Target, a pyridoxamine 5'-phosphate oxidase family protein from Actinophytocola sp.: MTSDEVAAFLAEGKTANLATIGPNGRPHLTALWYVPNGEVIETWTFAKSQKAANLQRLPQATILVETGDSYEKLRGVSMECDVELVTDVERITAIGQQLMHRYNDNPEIATSASQFVRLQAPKRVGLICRPTKIVSWDHSKLAGTY

Starting design, an 88-residue minibinder: SEERLFRRFLRFLRRDRRMRRILARLLDSPDPAELRREATRYFTRTFLPDIPSPEDRRLAARWFAGFLFVLRTDPEINVADFLASLQD

The two are predicted to dock like this:
Amino acid sequence: MTSDEVAAFLAEGKTANLATIGPNGRPHLTALWYVPNGEVIETWTFAKSQKAANLQRLPQATILVETGDSYEKLRGVSMECDVELVTDVERITAIGQQLMHRYNDNPEIATSASQFVRLQAPKRVGLICRPTKIVSWDHSKLAGTY
Amino acid sequence: SEERLFRRFLRFLRRDRRMRRILARLLDSPDPAELRREATRYFTRTFLPDIPSPEDRRLAARWFAGFLFVLRTDPEINVADFLASLQD
């Protein structure tokens, strides 16, 4: 994929798989919702979470976003990222509010959820994941006529 | 008022022991759909009947749906920590 195609793919994606380095070198992997900004991935997590602790020690992550339920439909992006940990409550609130609007089809429920975002933000940390290396695939470009 | 209703709603979530147990099971469950229905039924039977206005009942129901939605945004969340974060 081109840079523009990667950004478009991330904009349509639903779940990011975030890998961080645990204390014994064991990968810690969780699925989470995200806000794309071009090729940058923004999200939030509980400040006391294992992923937050891992990133405080080593602010590097690998992010996978993928889709497809058959070989010819496989699309994905794998990103090695440097991660900025955000502790400013207003910035964390903004990320949380964008998440609620992105993942909710009902605007009234998204608005109701935003009230809880403001209550949650002091207990959370923002994650700004800036890619340093991107690998992508799109099997619909391989098929041609099949 | 809407503000007073919201404070009653938050107090219910923080203090009702049965609701807290349902929510804790919900976060630990590999199949959360039935537990979401159980939580919603319990909320509907326990909190909503004391609200005389149909409009306020609909508003509180939307708040509960939004609450369940935020609760699910991070698999590492602990119900006790989440509910404690609603205190000021």
């Amino acid at each position: 994929m081109t840079s523009d195609e990667v950004a478009a793919f991330l904009a349509e994606g639903k779940t990011a798989n975030l890998a961080t380095i645990g204390p014994n070198g064991r990968p810690h992997l969780t699925a989470l919702w995200y806000v794309p900004n071009g090729e940058v991935i923004e999200t939030w997590t509980f400040a006391k979470s294992q992923k937050a602790a891992n990133l405080q020690r080593l602010p590097q992550a690998t992010i996978l976003v993928e889709t497809g339920d058959s070989y010819e439909k496989l699309r994905g992006v794998s990103m090695e990222c440097d991660v900025e940990l955000v502790t400013d409550v207003e910035r964390i609130t903004a990320i949380g509010q964008q998440l609620m609007h992105r993942y909710n089809d009902n605007p009234e429920i998204a608005t109701s959820a935003s009230q809880f975002v403001r209550l949650q933000a002091p207990k959370r940390v923002g994650l700004i994941c800036r890619p340093t290396k991107i690998v992508s695939w799109d099997h619909s470009k391989l098929a041609g006529t099949y | 008022s809407e503000e007073r209703l919201f404070r009653r709603f938050l107090r219910f979530l923080r203090r009702d022991r049965r609701m807290r147990r349902i929510l804790a099971r919900l976060l630990d469950s590999p199949d959360p759909a039935e537990l979401r229905r159980e939580a919603t039924r319990y909320f509907t039977r326990t909190f909503l009947p004391d609200i005389p206005s149909p409009e306020d009942r609909r508003l509180a129901a939307r708040w509960f749906a939004g609450f369940l939605f935020v609760l699910r945004t991070d698999p590492e969340i602990n119900v006790a920590d989440f509910l404690a974060s609603l205190q000021d």

The site on the target combines strand residues, including Thr30, Trp44, Thr45, Phe46 and Arg124, with loop residues such as Trp33 and Asn104 and helical residues such as Lys51, Met100, Ile109, Phe116 and Gln120. All structures are computed, and every statement about binding is a prediction from a modeled interface, not a measurement. Each variant is built from and compared with the parent, the best design up to that point. The first parent is the starting design, which the modeling cannot place reliably on the target.

With Gly66→Asn + Phe67→Lys, the binder is predicted to bind more loosely. Both positions lie in its helix 4. Neither parent nor variant has a dependable pose, so contacts cannot explain the decline, and the pair is dropped.

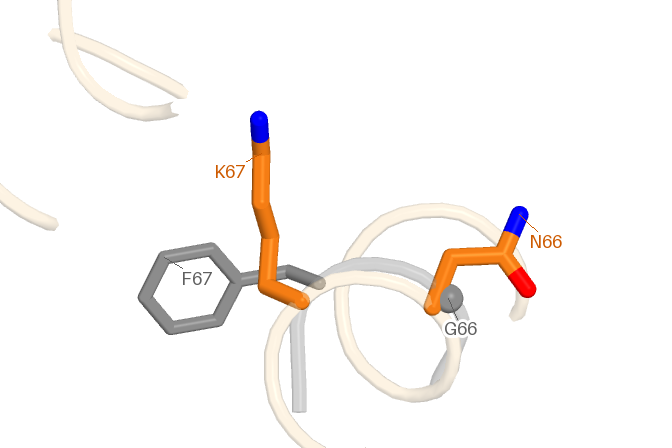
Gly66→Asn + Phe67→Lys, with the old binder laid onto the new pose and no target residue close enough to draw; in close-ups, old side chains are gray, new ones orange and target residues blue. Only one of the repeated predictions is pictured each time, with dashes for its possible hydrogen bonds; only those that persist from model to model count as bonds in the text.

Ser85→Ala leaves predicted binding about unchanged. The replacement removes a hydroxyl from binder helix 5, but the pose remains uncertain and offers no contacts to interpret. Serine stays.

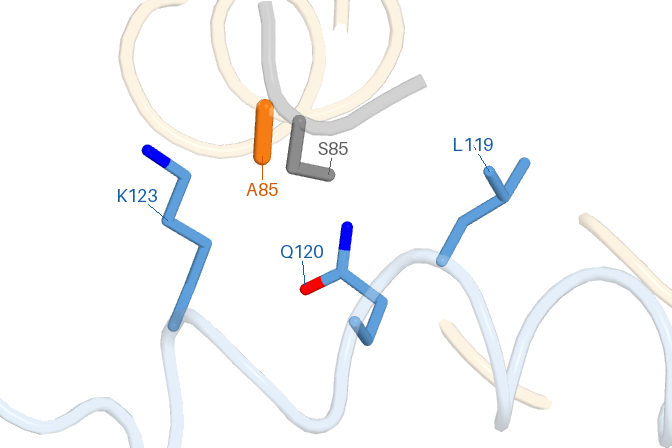
Ser85→Ala, with target Leu119, Gln120 and Lys123.

Consider Phe69→Leu. It is predicted to help binding. The binder now has a credible pose, in which Leu69 of helix 4 rests against target Trp33, Met100 and Asn104. A smaller, branched hydrocarbon may fit this largely nonpolar patch better than a rigid ring. This variant becomes the parent.

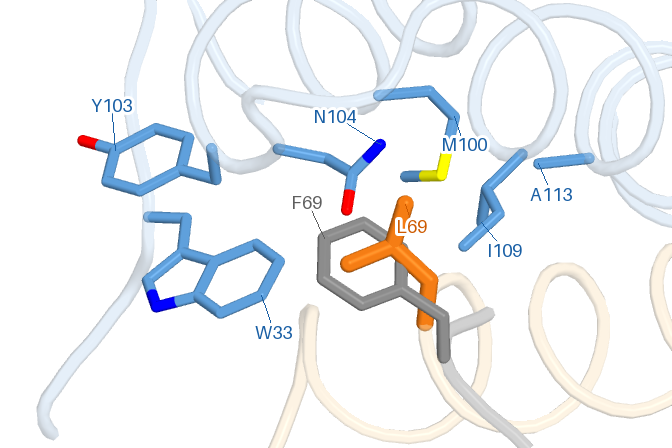
Phe69→Leu, with target Trp33, Met100, Tyr103, Asn104 and Ile109.

With Thr73→Ser, the binder is expected to bind more tightly. In helix 4, threonine contacts target Trp33 and Trp44 and hydrogen-bonds to Trp44 and Arg124. Serine retains only the Trp33 contact and the Trp44 hydrogen bond. Since contacts are lost, the gain may come from removing a methyl group where space is tight. Ser73 is carried forward.

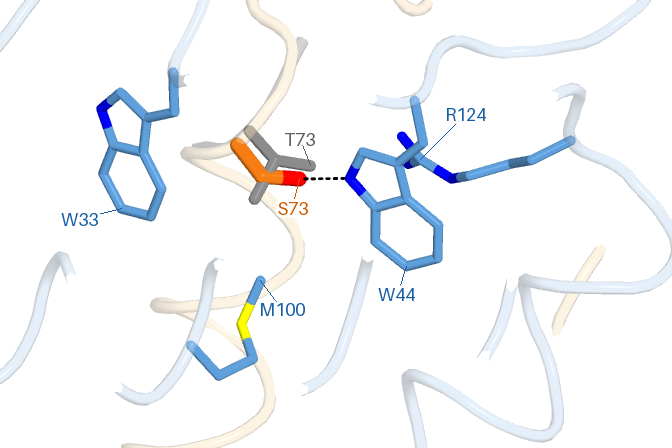
Thr73→Ser, with target Trp33, Trp44, Met100 and Arg124.

Glu76→Asp has little effect on predicted binding. The shorter acid, in the binder loop after helix 4, gives up hydrogen bonds to target His28 and the Gln50 backbone but preserves the Thr30 contact and the Lys51 salt bridge. Those hydrogen bonds appear dispensable, and the parent stands.

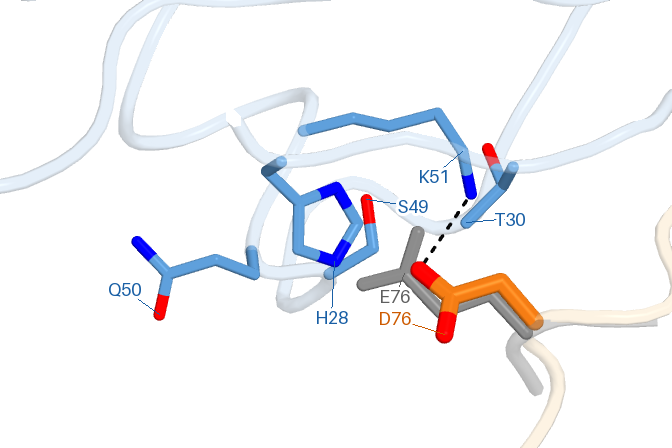
Glu76→Asp, with target His28, Thr30, Gln50 and Lys51.

Next is Ser73→Trp. It hurts predicted binding. The indole lies against target Trp33, Trp44 and Arg124, but the hydrogen bond to Trp44 disappears, as does the contact of binder Arg72 with Trp33. The position seems to suit a small hydroxyl better than a bulky ring, and serine remains.

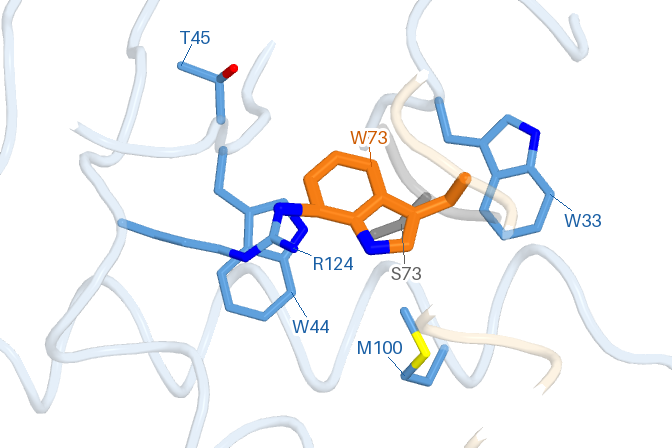
Ser73→Trp, with target Trp33, Trp44, Thr45 and Arg124.

With Phe67→Arg, the binder is predicted to bind far more loosely. The parent's phenylalanine meets target Phe116, whereas the variant can no longer be placed reliably. A charged side chain probably disrupts a nonpolar cluster that steadies helix 4 on the target. Phe67 stays.

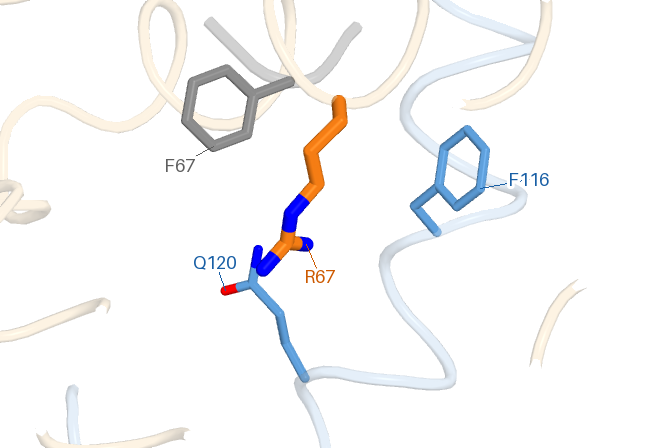
Phe67→Arg, with target Phe116 and Gln120.

Asp74→Gly + Glu76→Gly leaves modeled binding essentially unchanged. In the parent, both loop acids form salt bridges with target Lys51, and Asp74 also hydrogen-bonds to Thr45 and the Phe46 backbone. Gly74 only grazes target Arg124, and Gly76 makes no lasting contact. The contacts do not explain this tolerance, although exposed polar pairs often contribute little because water competes for them. The parent is retained.

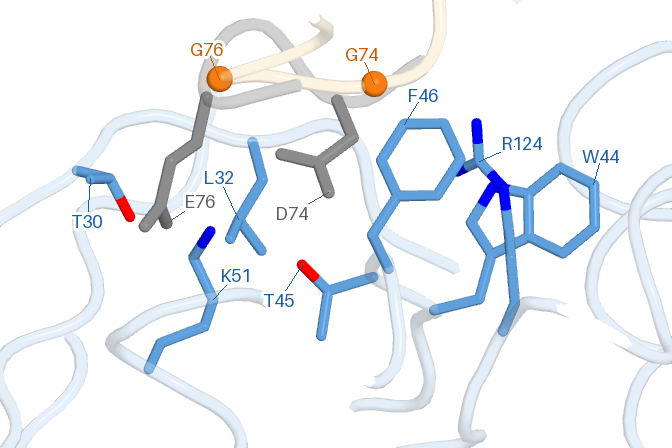
Asp74→Gly + Glu76→Gly, with target Thr30, Thr45, Phe46, Lys51 and Arg124.

Consider Asp74→Glu + Leu86→Tyr. The pair is predicted to help binding. The longer acid keeps its links to target Thr45 and Lys51 and adds a salt bridge to Arg124, though it loses the Phe46 backbone bond. In helix 5, leucine only brushes target Phe116, Leu119 and Gln120, while tyrosine lies against all three and hydrogen-bonds to the Phe116 backbone. Binder Ser85 loses contact with target Lys123. Either replacement could account for the gain, and both are carried forward.

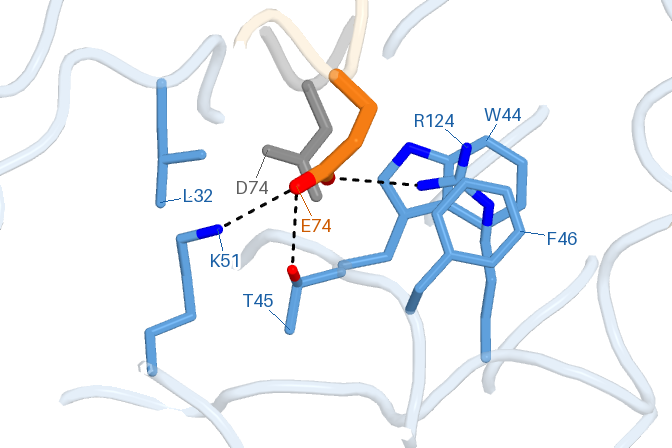
Asp74→Glu, with target Thr45, Phe46, Lys51 and Arg124.

With Trp63→Asn, the binder is expected to bind much like the parent. This helix 4 position trades ring contact with target Phe116 for a hydrogen bond to Gln115. Binder Arg62 gains a salt bridge to target Glu108, and binder Ser85 again touches target Lys123. The gains may offset the loss, and tryptophan stays.

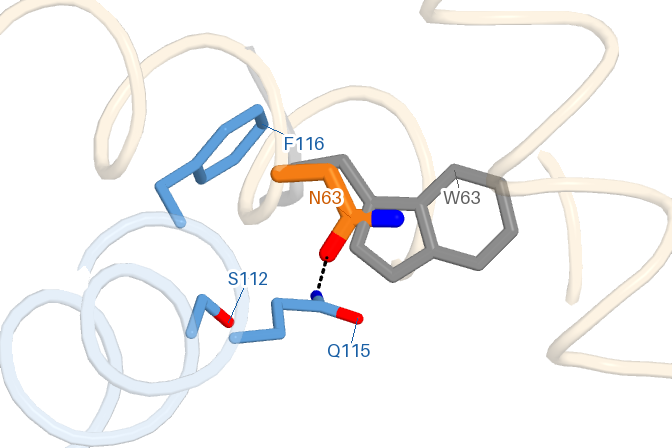
Trp63→Asn, with target Ser112, Gln115 and Phe116.

Arg36→Gln strengthens predicted binding. Neither side chain at this helix 3 position makes a persistent contact with the target, so any effect is presumably indirect, perhaps through the binder's fold or overall charge. The variant becomes the parent.

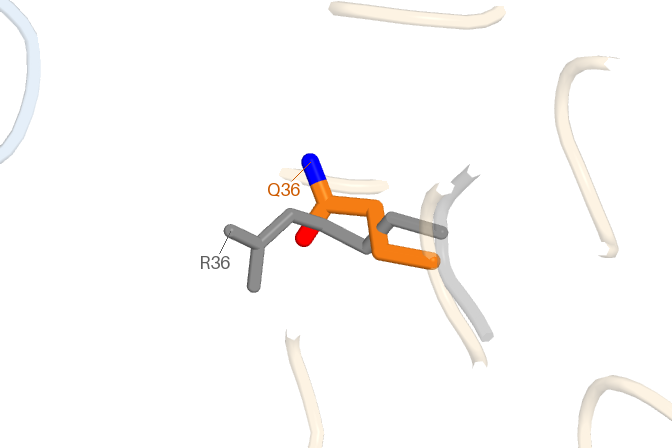
Arg36→Gln, with no target residue close enough to draw.

Next is Phe67→Tyr + Glu74→Ile. It hurts predicted binding severely. Tyr67 still meets target Phe116, but Ile74 merely rests against Arg124, without the salt bridges or the Thr45 hydrogen bond. Binder Val70 gains contact with target Phe116, while helix 5 loses the Ser85 contacts with target Phe46 and Gln120 and the Tyr86 bond to the Phe116 backbone. Because glycine was tolerated at position 74 in an earlier pair, lost charge may not be the whole cause. A branched hydrocarbon among polar groups, or the added hydroxyl at position 67, could contribute. Neither is kept.

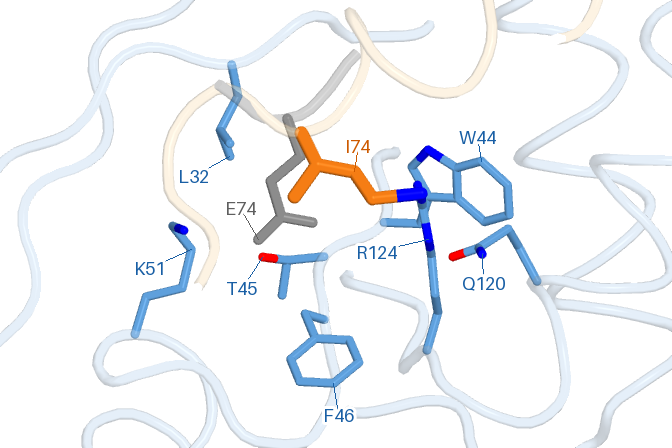
Glu74→Ile, with target Thr45, Phe46, Lys51 and Arg124.

With Phe9→Leu + Ala84→Arg, the binder is predicted to bind more tightly. Leu9 in helix 1 has less contact with target Phe116 than the ring it replaces, and position 84 in helix 5 keeps its backbone hydrogen bond to target Lys123. Binder Trp63 shifts from target Phe116 to Ser112, and binder Val70 leaves target Ala113. These changes offer no clear explanation, and both replacements pass into the parent.

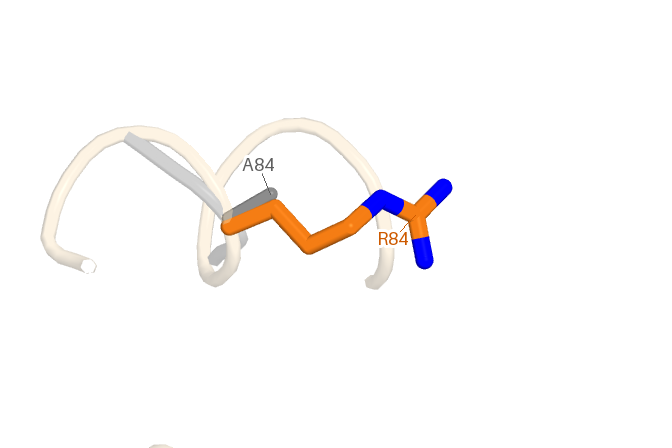
Ala84→Arg, with no target residue close enough to draw.

Leu13→Ile + Ser73→Tyr greatly weakens predicted binding. Ile13 in helix 1 loses leucine's contact with target Phe116. Tyr73 reaches target Trp33, Trp44, Leu99 and Met100, hydrogen-bonding to Thr43 and the backbone of both tryptophans. Yet binder Arg72 parts from target Trp33, just as with Trp73. Crowding may outweigh the new contacts, although Ile13 could share responsibility. The pair is dropped.

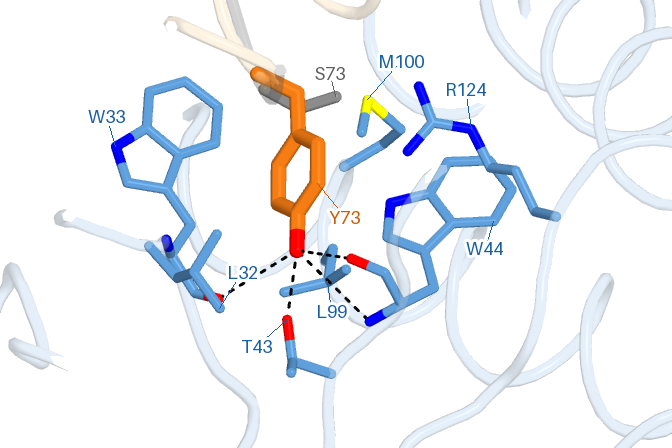
Ser73→Tyr, with target Trp33, Thr43, Trp44, Leu99 and Met100.

Consider Glu2→Asp + Leu10→Ser. The pair is expected to hurt binding. In helix 1, Glu2 only skims target Gln115 and Leu10 contacts Phe116, whereas neither replacement engages the target. Binder Val70 moves against target Phe116, but binder Ser85 leaves target Phe46 and binder Tyr86 loses a hydrogen bond to target Gln120. Removing leucine from an aromatic surface is a plausible cause, though it is not tested alone. The parent stands.

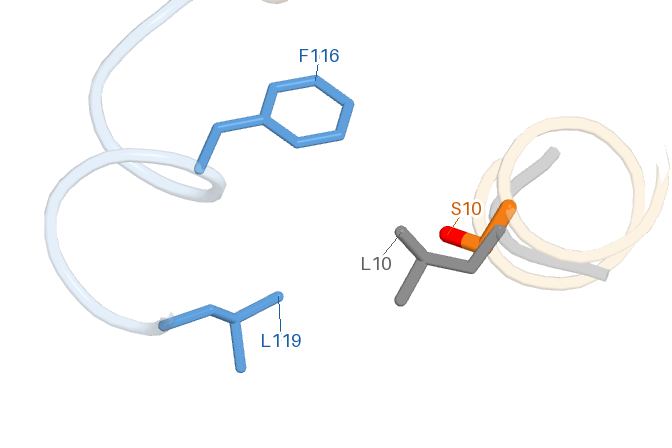
Leu10→Ser, with target Phe116 and Leu119.

With Leu69→Met + Glu74→Lys, the binder is predicted to bind much more loosely. Methionine keeps target Met100 and Asn104 but exchanges Trp33 for Ile109. Lys74 forfeits the Thr45 hydrogen bond and both salt bridges and only brushes target Ala31, while binder Pro75 gains contact with target Phe46. Repulsion from target Lys51 and Arg124 is plausible, but a cost from methionine cannot be excluded. Both are discarded.

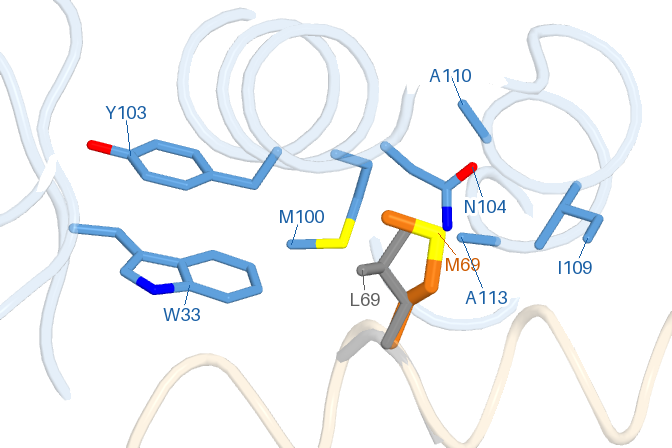
Leu69→Met, with target Trp33, Met100, Asn104 and Ile109.

Leu68→Ile + Ile77→Val strengthens modeled binding. Position 68 in helix 4 stays clear of the target, and the smaller loop residue Val77 maintains contact with target Phe46. Nearby, binder Leu69 reaches target Ile109, binder Ser73 forms a backbone-to-backbone hydrogen bond with target Trp33, and binder Pro75 meets target Ala31. The two conservative replacements may together let this segment settle more closely, and both are kept.

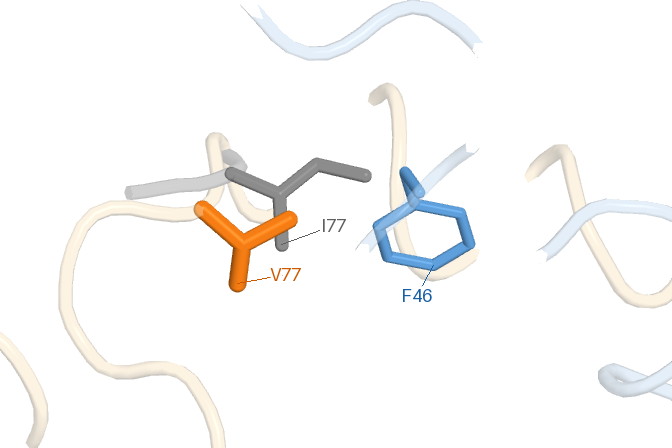
Ile77→Val, with target Phe46.

This last variant is the best design overall: SEERLFRRLLRFLRRDRRMRRILARLLDSPDPAELQREATRYFTRTFLPDIPSPEDRRLAARWFAGFILVLRSEPEVNVADFLRSYQD

It carries Phe9→Leu + Arg36→Gln + Leu68→Ile + Phe69→Leu + Thr73→Ser + Asp74→Glu + Ile77→Val + Ala84→Arg + Leu86→Tyr. Its interface is modeled with confidence, and it is predicted to bind far better than the starting design.

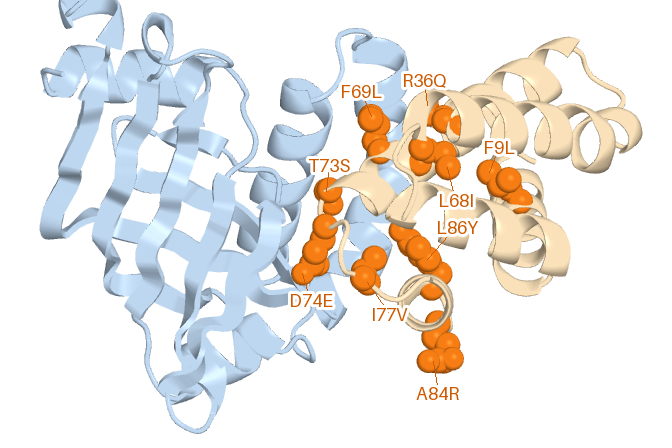
The final complex, with the target pale blue, the binder pale orange and side chains that differ from the start as orange spheres.

For this target, the predictions favor an interface centered on binder helix 4 and the following loop, supported by helices 1 and 5. Single replacements support leucine at binder position 69 against target Trp33 and Met100, a small serine at 73 beside Trp33 and Trp44, and phenylalanine at 67 against Phe116. Paired replacements suggest, less firmly, leucines at binder positions 10 and 13 and tyrosine at 86 around target Phe116, valine at 77 on Phe46, and glutamate at 74 between Lys51 and Arg124. Binder positions 63 and 76 appear more tolerant. The predictions disfavor positive charge at 67 and large rings at 73 and, with the caution due to paired changes, isoleucine or lysine at 74 and the loss of nonpolar contact with target Phe116 at binder positions 10 and 13.